Researcher: The binder covers a patch of a polyhydroxyalkanoic acid system protein from Gammaproteobacteria, made of a helix, the strand that follows it and part of another helix.

The target sequence is: MSSLCIKRQHTMAPDKLKSEVEALADKLVDKFGGSYQWEGDKIRYAYSGGVKASVACTPKDVQVDVELGMMMSMLKGKIKSEVEGYLDKHIT

The starting antibody Fv is: VH: EVKLVESGGGLGQPGGSLRLSCATSGFDSDDYSFNWARQPPGKALEWLGFIRPPLGGETTEYSASVKGRFTISRDNSQGILYLQMNTLRAEDSATYYCARLYERRLDYWGQGTSVTVSS VL: DVLMTQTPLSLPVSLGDQASISCRFSQSLLDSNGNISLEWYLQKSGQSPKLLIYKVSNRASGVPDRFSGSGSGTDFTLKISRVEAEDLGVYYCFQQLGNQYTFGGGTKLEIK

The two are predicted to dock like this:
């Protein structure tokens, strides 16, 4: 079991931010399968093979929390880099 | 520039085999799932299957029409996808496409490679 | 088995007309979380398919706003508000429910 937490500030409109966050969840579905659900201003993603993620949107920032099962823990660095790369490119 | 190029098509025999390739360039193919589809002359597109990226375990899924006969694989060091077509049938005659899956959609397609299986 | 019907098979139009294309399914495309992955592609003569619409109603980059998608559950529609010559070709809907994906049978948009 391992986890990572990545936070970025933004100046985006709520609808634009939610669109970019949903695109991140779509990338997770493409990559692993699984599915996601909006719960208010938070998206929750789950893949039973050992990836859980949540993305919380506020007016000032976005926070991504990822939990990795034992089999996926060795990929933590690659997953961190991909999430950071996505946020750096799309969250303004 | 994102680019996908299929090759390896040609004339096949019933019961024989062909292997198609899809060369990728202009992006890191390791980050993506890929789909194969085909189109018989004058007919509709048909989805064949997909392969997930290395982080997703490179798992595959197939349509019922080709499951057990076709195999999708990838060479990540070269950025090439493969479609191994075994036990060929006349109805496998088609143009074959590879396509990149990006955020739940097939955003780039190759130009296709033609396969003809003699009847 | 999920049945998919795309209609019409052929849609003759005059330039400037509105066009409407339908895809219908024997069961809902909603996944367990209420999401739908339903896309529309255009294949022009001699070319590979190109993405127009994803997630029912979102236009892909560079797609003109005369294209719109709508629908829910089992019934989905692509509309072209004012057909132009560059819009001619065969349109396909495509669904990604679970791990078994399906193209519609196609609609040929052509000038009468």
């Amino acid at each position: 079991m391992s986890s990572l937490c990545i936070k970025r500030q933004h100046t985006m409109a709520p609808d634009k931010l939610k669109s970019e966050v949903e695109a991140l969840a779509d990338k997770l579905v493409d990559k692993f399968g699984g599915s996601y659900q909006w719960e208010g201003d938070k998206i929750r993603y789950a893949y039973s093979g050992g990836v859980k993620a949540s993305v919380a949107c506020t007016p000032k920032d976005v926070q991504v929390d990822v939990e990795l099962g034992m089999m996926m823990s060795m990929l933590k660095g690659k997953i961190k880099s991909e999430v950071e790369g996505y946020l750096d490119k799309h969250i303004t | 520039e994102v680019k996908l190029v299929e090759s390896g098509g040609g004339l096949g025999q019933p019961g024989g085999s062909l292997r198609l390739s899809c060369a990728t360039s202009g992006f890191d193919s390791d980050d993506y799932s890929f789909n194969w589809a085909r189109q018989p002359p004058g007919k509709a597109l048909e989805w064949l299957g997909f392969i997930r990226p290395p982080l997703g375990g490179e798992t595959t899924e197939y349509s019922a029409s080709v499951k057990g006969r076709f195999t999708i694989s990838r060479d990540n060091s070269q950025g090439i996808l493969y479609l191994q077509m075994n036990t060929l049938r006349a109805e496998d005659s088609a143009t074959y496409y590879c396509a990149r899956l990006y955020e739940r959609r097939l955003d780039y397609w190759g130009q296709g490679t033609s396969v003809t299986v003699s009847s | 088995d999920v049945l998919m019907t795309q209609t019409p098979l052929s849609l003759p139009v005059s330039l400037g007309d509105q066009a409407s294309i339908s895809c219908r399914f024997s069961q809902s495309l909603l996944d367990s979380n209420g999401n739908i992955s339903l896309e529309w592609y255009l294949q022009k003569s001699g070319q590979s398919p190109k993405l127009l619409i994803y997630k029912v109603s979102n236009r892909a980059s560079g797609v003109p706003d005369r294209f719109s998608g709508s629908g829910s559950g089992t019934d989905f529609t692509l509309k072209i508000s004012r057909v132009e010559a560059e819009d001619l070709g065969v349109y396909y809907c495509f669904q990604q429910l679970g791990n078994q994906y399906t193209f519609g049978g196609g609609t040929k948009l052509e000038i009468k």

How do they meet?

Modeller: All structures and binding effects here are computed, not measured. Numbering is sequential along each chain; H: and L: mark the antibody's heavy and light chains, and target residues have no prefix. The heavy loops surround Asp30 on the first helix and reach Phe32, Leu75 and Ile79. The light chain hydrogen-bonds to Ser35 and Tyr36 on the strand, while L:Lys55 pairs with Glu22 and Asp26.

Researcher: What happens in the first trial, H:Ser33 to Asn with H:Glu103 to Asp?

Modeller: Predicted binding is much weaker, and the variant cannot be placed reliably. H:Ser33 donates a hydrogen bond to the Asp30 backbone in the starting design, and H:Glu103 lies against Ala23 and Lys27, its backbone bonded to Asp30. Either substitution might disturb that region.

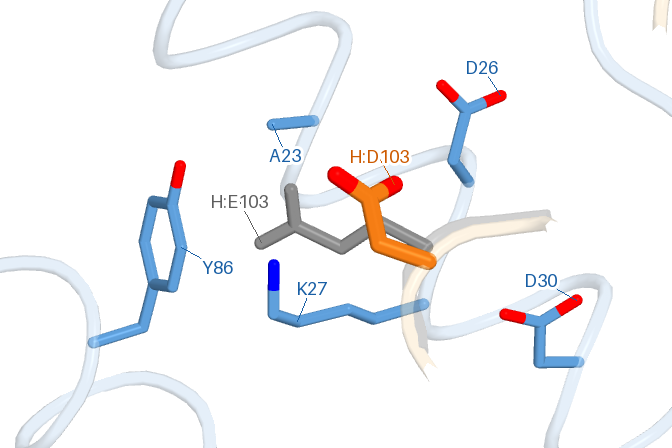
H:Glu103 to Asp near Ala23, Asp26, Lys27 and Asp30, with the old side chain gray, the new one orange and target residues blue. These views use one predicted model apiece and draw its polar contacts as dashes; only those that persist from model to model count as bonds in the text.

Researcher: And H:Leu55 to Ile with L:Asn35 to Gln?

Modeller: Predicted affinity falls. Isoleucine keeps Lys31, Phe32, Lys78 and Ile79 but loses Leu75 and Glu82, perhaps because it branches closer to the backbone. The longer glutamine still bonds to Tyr36, though no longer to its backbone. Either loss could matter.

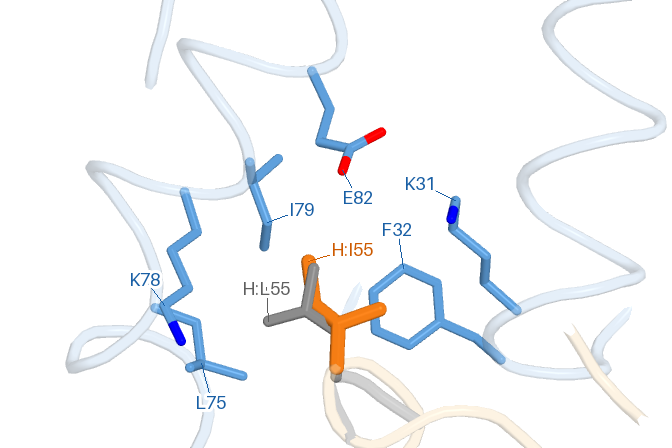
H:Leu55 to Ile among Lys31, Phe32, Leu75, Lys78, Ile79 and Glu82.

Researcher: What about H:Ser33 to Pro alone?

Modeller: Predicted affinity rises, and this becomes the incumbent. Serine's hydrogen bond gives way to a ring resting against Asp30. A compact fit and a stiffer loop may be worth more than that bond.

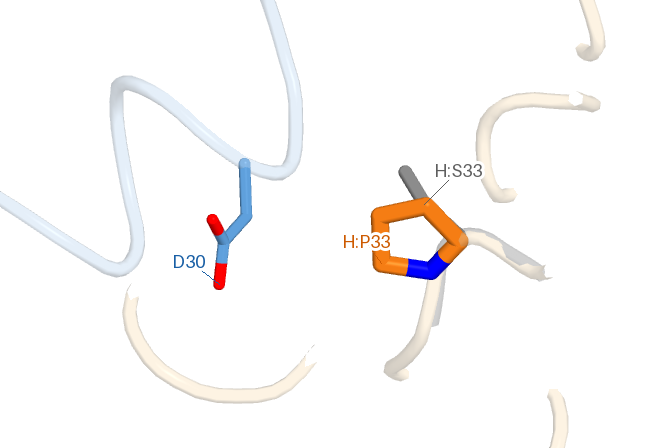
H:Ser33 to Pro beside Asp30.

Researcher: Next, H:Leu101 to Pro with H:Tyr102 to Glu?

Modeller: Predicted affinity is essentially unchanged, so neither is kept. Proline touches Asp30 as leucine does. Glutamate forms a salt bridge with Lys27, which tyrosine only grazes, and H:Asp31 trades its backbone bond to Lys31 for a salt bridge. But H:Arg52 loses Phe32 and H:Leu55 loses Lys78, so gains and losses may cancel.

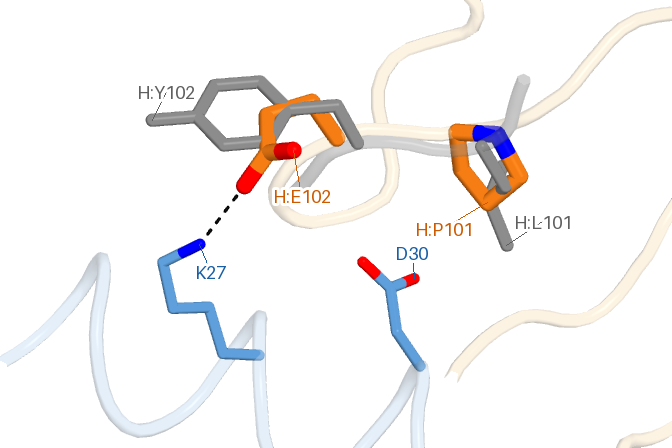
H:Leu101 to Pro and H:Tyr102 to Glu near Lys27 and Asp30.

Researcher: How does H:Leu101 to Lys with H:Arg104 to Tyr fare?

Modeller: It scores far below the incumbent, with no dependable placement. Both original residues contact Asp30, the arginine through a salt bridge and a backbone hydrogen bond while also touching Asp26 and Val29. A rigid aromatic ring or a long lysine may fit poorly there.

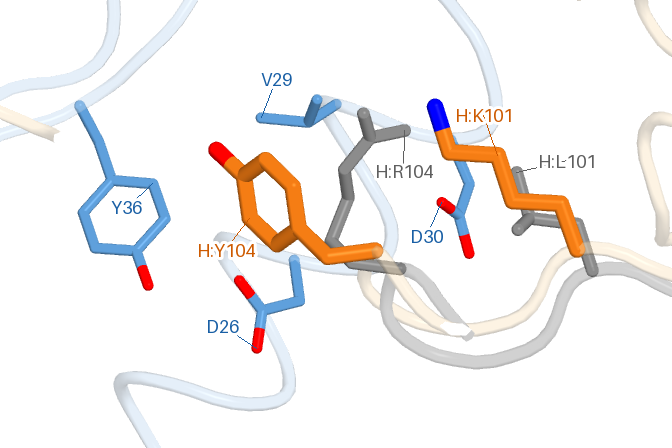
H:Leu101 to Lys and H:Arg104 to Tyr with Asp26, Val29, Asp30 and Tyr36.

Researcher: Suppose we take H:Pro33 to His and H:Arg52 to Tyr?

Modeller: Predicted binding is far weaker, and the arrangement of the complex is uncertain. The incumbent has proline against Asp30 and arginine against Phe32. Aromatic rings might crowd this end of the helix, though their effects cannot be separated.

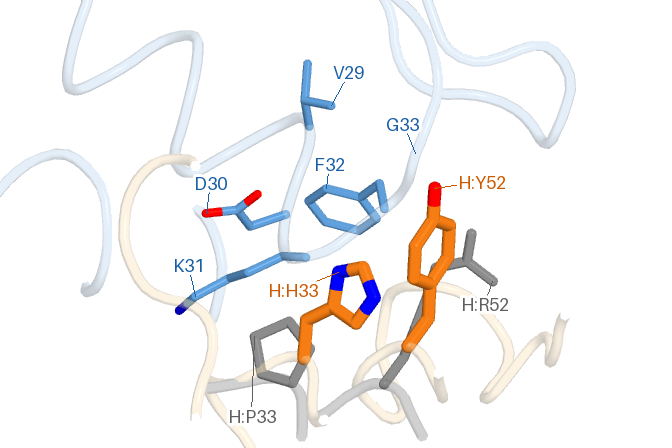
H:Pro33 to His and H:Arg52 to Tyr near Val29, Asp30, Lys31, Phe32 and Gly33.

Researcher: And H:Asp31 to Tyr with H:Leu101 to Met?

Modeller: Predicted affinity falls sharply. The original aspartate makes a backbone bond to Lys31 but sits near the like-charged Glu82, and the leucine touches Asp30. Tyrosine removes that charge at the price of bulk; without a trustworthy structure, the cause stays open.

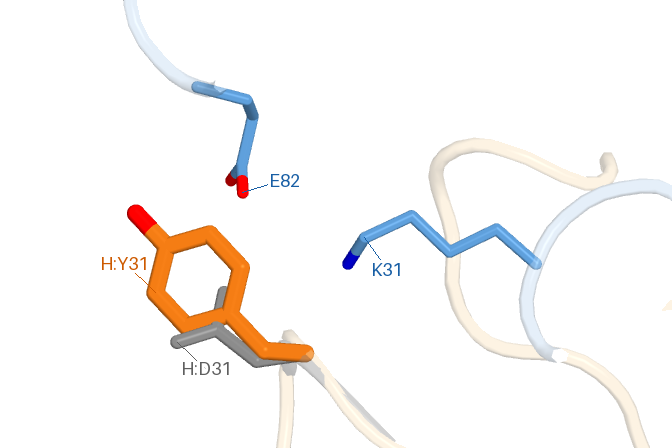
H:Asp31 to Tyr, overlaid on the earlier design's pose, with Lys31 and Glu82.

Researcher: What comes of H:Leu55 to Tyr with H:Glu103 to Lys?

Modeller: The pair scores well below the incumbent. Tyrosine adds hydrogen bonds to Lys31 and Glu82 but gives up Leu75 and Ile79. Lysine keeps Ala23 and the backbone bond to Asp30 yet loses Asp26, which pairs with H:Arg105 instead. L:Asp31 also loses its bond to Ser35. The new polar contacts may be poor compensation for lost hydrophobic ones.

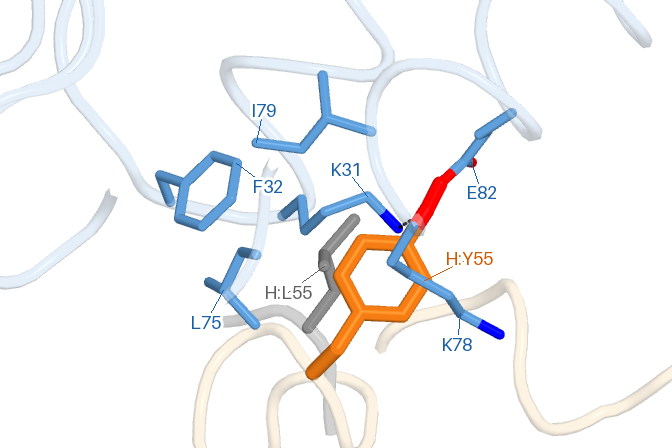
H:Leu55 to Tyr among Lys31, Phe32, Leu75, Lys78, Ile79 and Glu82.

Researcher: How about H:Arg104 to Ser with L:Asn33 to Leu?

Modeller: Predicted affinity is much lower. Serine hydrogen-bonds to Asp30 but lacks the salt bridge and the reach to Val29. Leucine still lies along Ser35, Tyr36 and Gln37, but cannot reproduce asparagine's bond to Ser35. L:Asp31 loses Ser35 too, and H:Leu55 loses Ile79, suggesting a loosening across the interface.

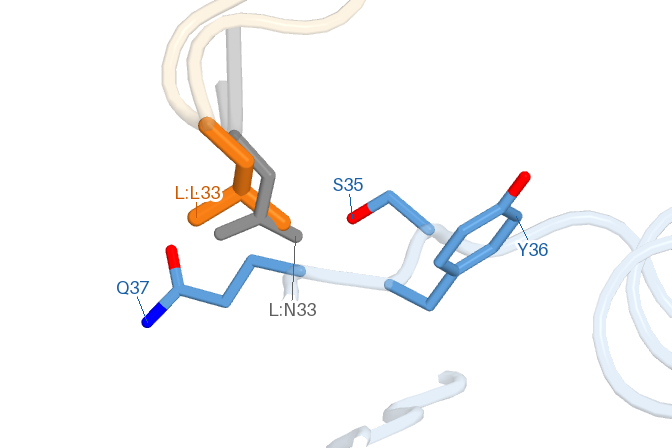
L:Asn33 to Leu beside Ser35, Tyr36 and Gln37.

Researcher: And H:Gly56 to Asp with H:Tyr102 to Thr?

Modeller: Predicted binding is much weaker, with no reliable docking. The glycine only skims Lys31 and Phe32, and the tyrosine Lys27 and Asp30, so contacts explain little. Loop shape may matter, since glycine permits backbone angles that other residues resist.

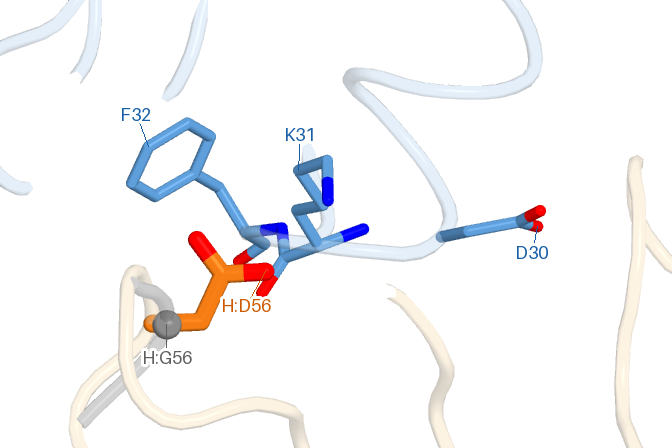
H:Gly56 to Asp, overlaid on the earlier design's pose, with Asp30, Lys31 and Phe32.

Researcher: What does H:Glu103 to Trp with L:Asn35 to Ser do?

Modeller: Predicted affinity falls steeply, and the binder's position is unresolved. In the incumbent, the glutamate touches Ala23 and Asp26 and the asparagine bonds to the Tyr36 backbone. Tryptophan may be too broad for the helix face, or serine too short to reach the strand.

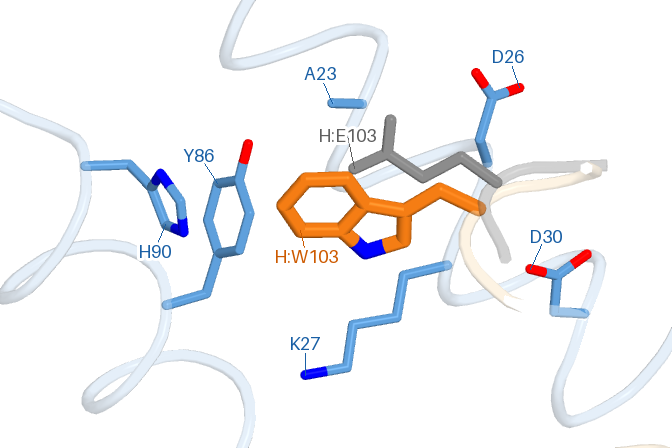
H:Glu103 to Trp near Ala23, Asp26, Lys27 and Asp30.

Researcher: What about H:Pro33 to Arg by itself?

Modeller: It scores far below the incumbent. Arginine still touches Asp30 and adds hydrogen bonds to the backbone of Val29 and Asp30, while L:Asp31 loses Ser35. Accommodating so long a side chain may shift the binder, or the loop may miss proline's rigidity.

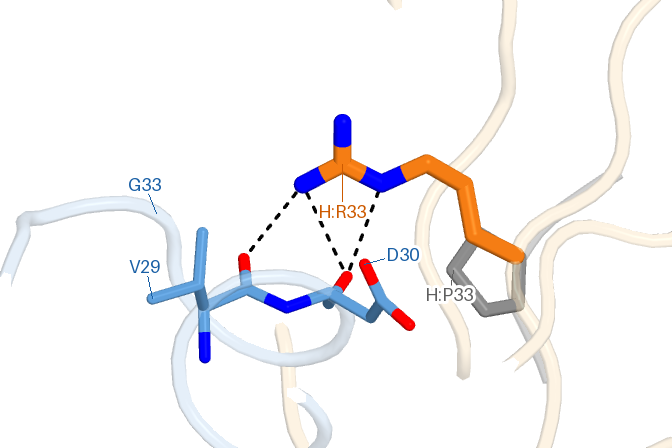
H:Pro33 to Arg with Val29, Asp30 and Gly33.

Researcher: And H:Glu103 to Arg with L:Gln100 to Arg?

Modeller: Predicted binding is stronger, and both substitutions enter the incumbent. H:Arg103 keeps glutamate's contacts and adds a salt bridge with Asp26, replacing a like charge with an opposite one. The earlier lysine makes no such bridge. Meanwhile H:Leu101 draws back from Asp30, and H:Arg104 loses both its Asp26 contact and its Asp30 salt bridge. L:100 has no consistent target contact before or after, so the new bridge is a plausible explanation, though not an isolated one.

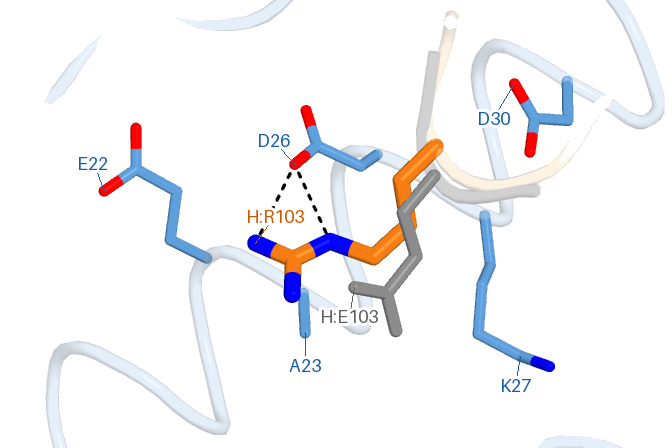
H:Glu103 to Arg near Glu22, Ala23, Asp26, Lys27 and Asp30.

Researcher: What follows from H:Asp30 to Asn with H:Arg104 to Gln?

Modeller: Predicted affinity is higher, making this the incumbent. Glutamine preserves the Val29 contact and the backbone bond to Asp30, while H:30 makes no lasting target contact in either form. The contacts do not explain the gain. Possibly a neutral residue suits H:104 now that its salt bridge is gone.

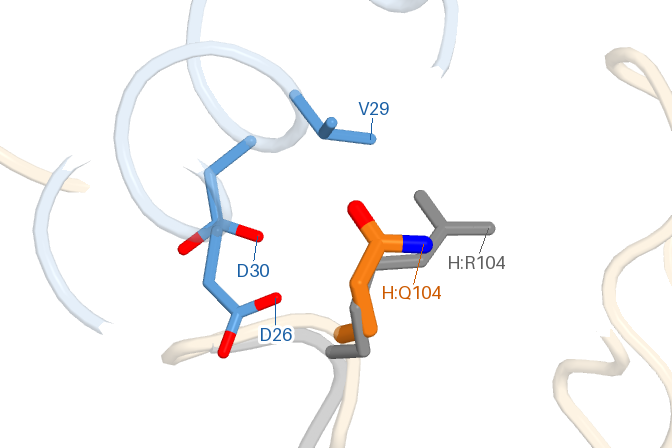
H:Arg104 to Gln beside Asp26, Val29 and Asp30.

Researcher: How does H:Pro33 to Leu compare?

Modeller: Predicted affinity is lower. Leucine only brushes Asp30, where proline sits snugly, and H:Arg52 loses Phe32. This suggests that proline offers shape rather than simply a nonpolar surface.

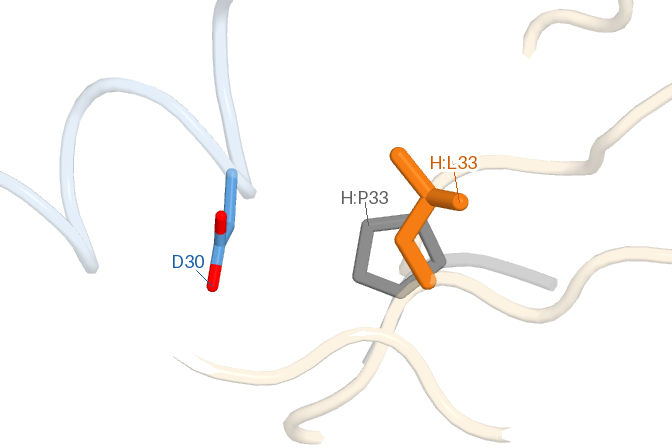
H:Pro33 to Leu beside Asp30.

Researcher: And H:Asp31 to Ser with H:Leu101 to Ile?

Modeller: The pair scores about level with the incumbent and is not kept. Serine retains the backbone bond to Lys31 and removes the negative charge near Glu82; isoleucine, like leucine, hardly reaches Asp30. H:Gln104 gains hydrogen bonds to Asp30 and the Asp26 backbone, without evident net benefit.

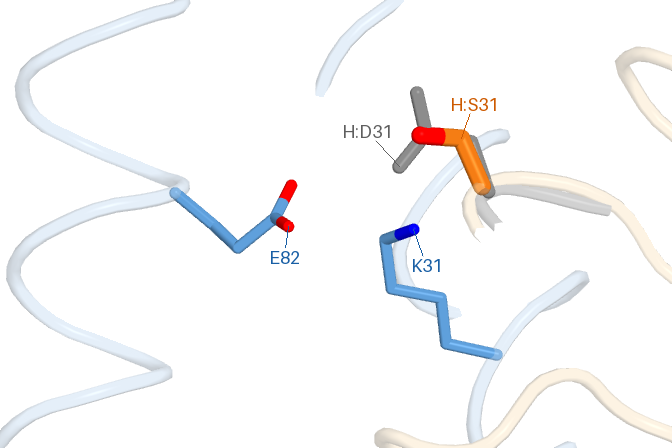
H:Asp31 to Ser with Lys31 and Glu82.

Researcher: Which design is best overall?

Modeller: The one carrying H:Asp30 to Asn, H:Ser33 to Pro, H:Glu103 to Arg, H:Arg104 to Gln and L:Gln100 to Arg. Its predicted binding is far stronger than the starting design's, and its interface is modelled with confidence.

Its sequence is: VH: EVKLVESGGGLGQPGGSLRLSCATSGFDSNDYPFNWARQPPGKALEWLGFIRPPLGGETTEYSASVKGRFTISRDNSQGILYLQMNTLRAEDSATYYCARLYRQRLDYWGQGTSVTVSS VL: DVLMTQTPLSLPVSLGDQASISCRFSQSLLDSNGNISLEWYLQKSGQSPKLLIYKVSNRASGVPDRFSGSGSGTDFTLKISRVEAEDLGVYYCFQQLGNRYTFGGGTKLEIK

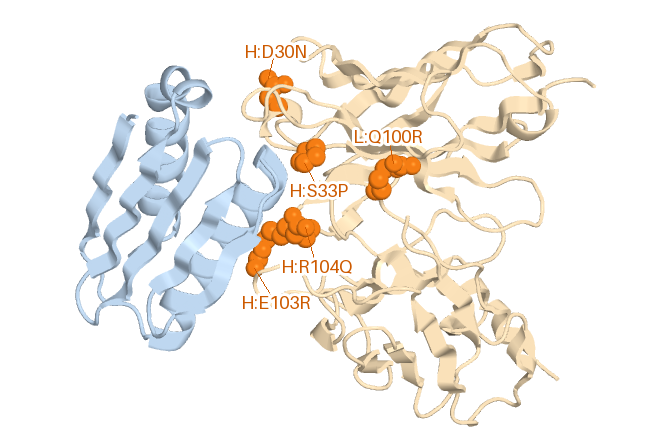
The final complex, with the target pale blue, the binder pale orange and side chains that differ from the start as orange spheres.

Researcher: So what does this target want from a binder?

Modeller: The predictions favor a close fit around the target's Asp30: compact proline at H:33, with backbone hydrogen bonds from H:103 and H:104. They favor arginine at H:103 facing Asp26, and glutamine at H:104 against Val29, although both arrive with partner substitutions. The best design also retains leucine at H:55 for Phe32, Leu75 and Ile79, H:Arg52 against Phe32, and L:Lys55 opposite Glu22 and Asp26. Along the strand, it keeps short polar side chains at L:31, L:33 and L:35 to bond with Ser35 and Tyr36.

The predictions disfavor large side chains at H:33. Every pair introducing an aromatic ring also fares badly, as does the pair replacing H:Gly56, though blame within pairs is uncertain. Avoid adding hydrogen bonds or salt bridges at the expense of the hydrophobic contacts or the bonds to the strand.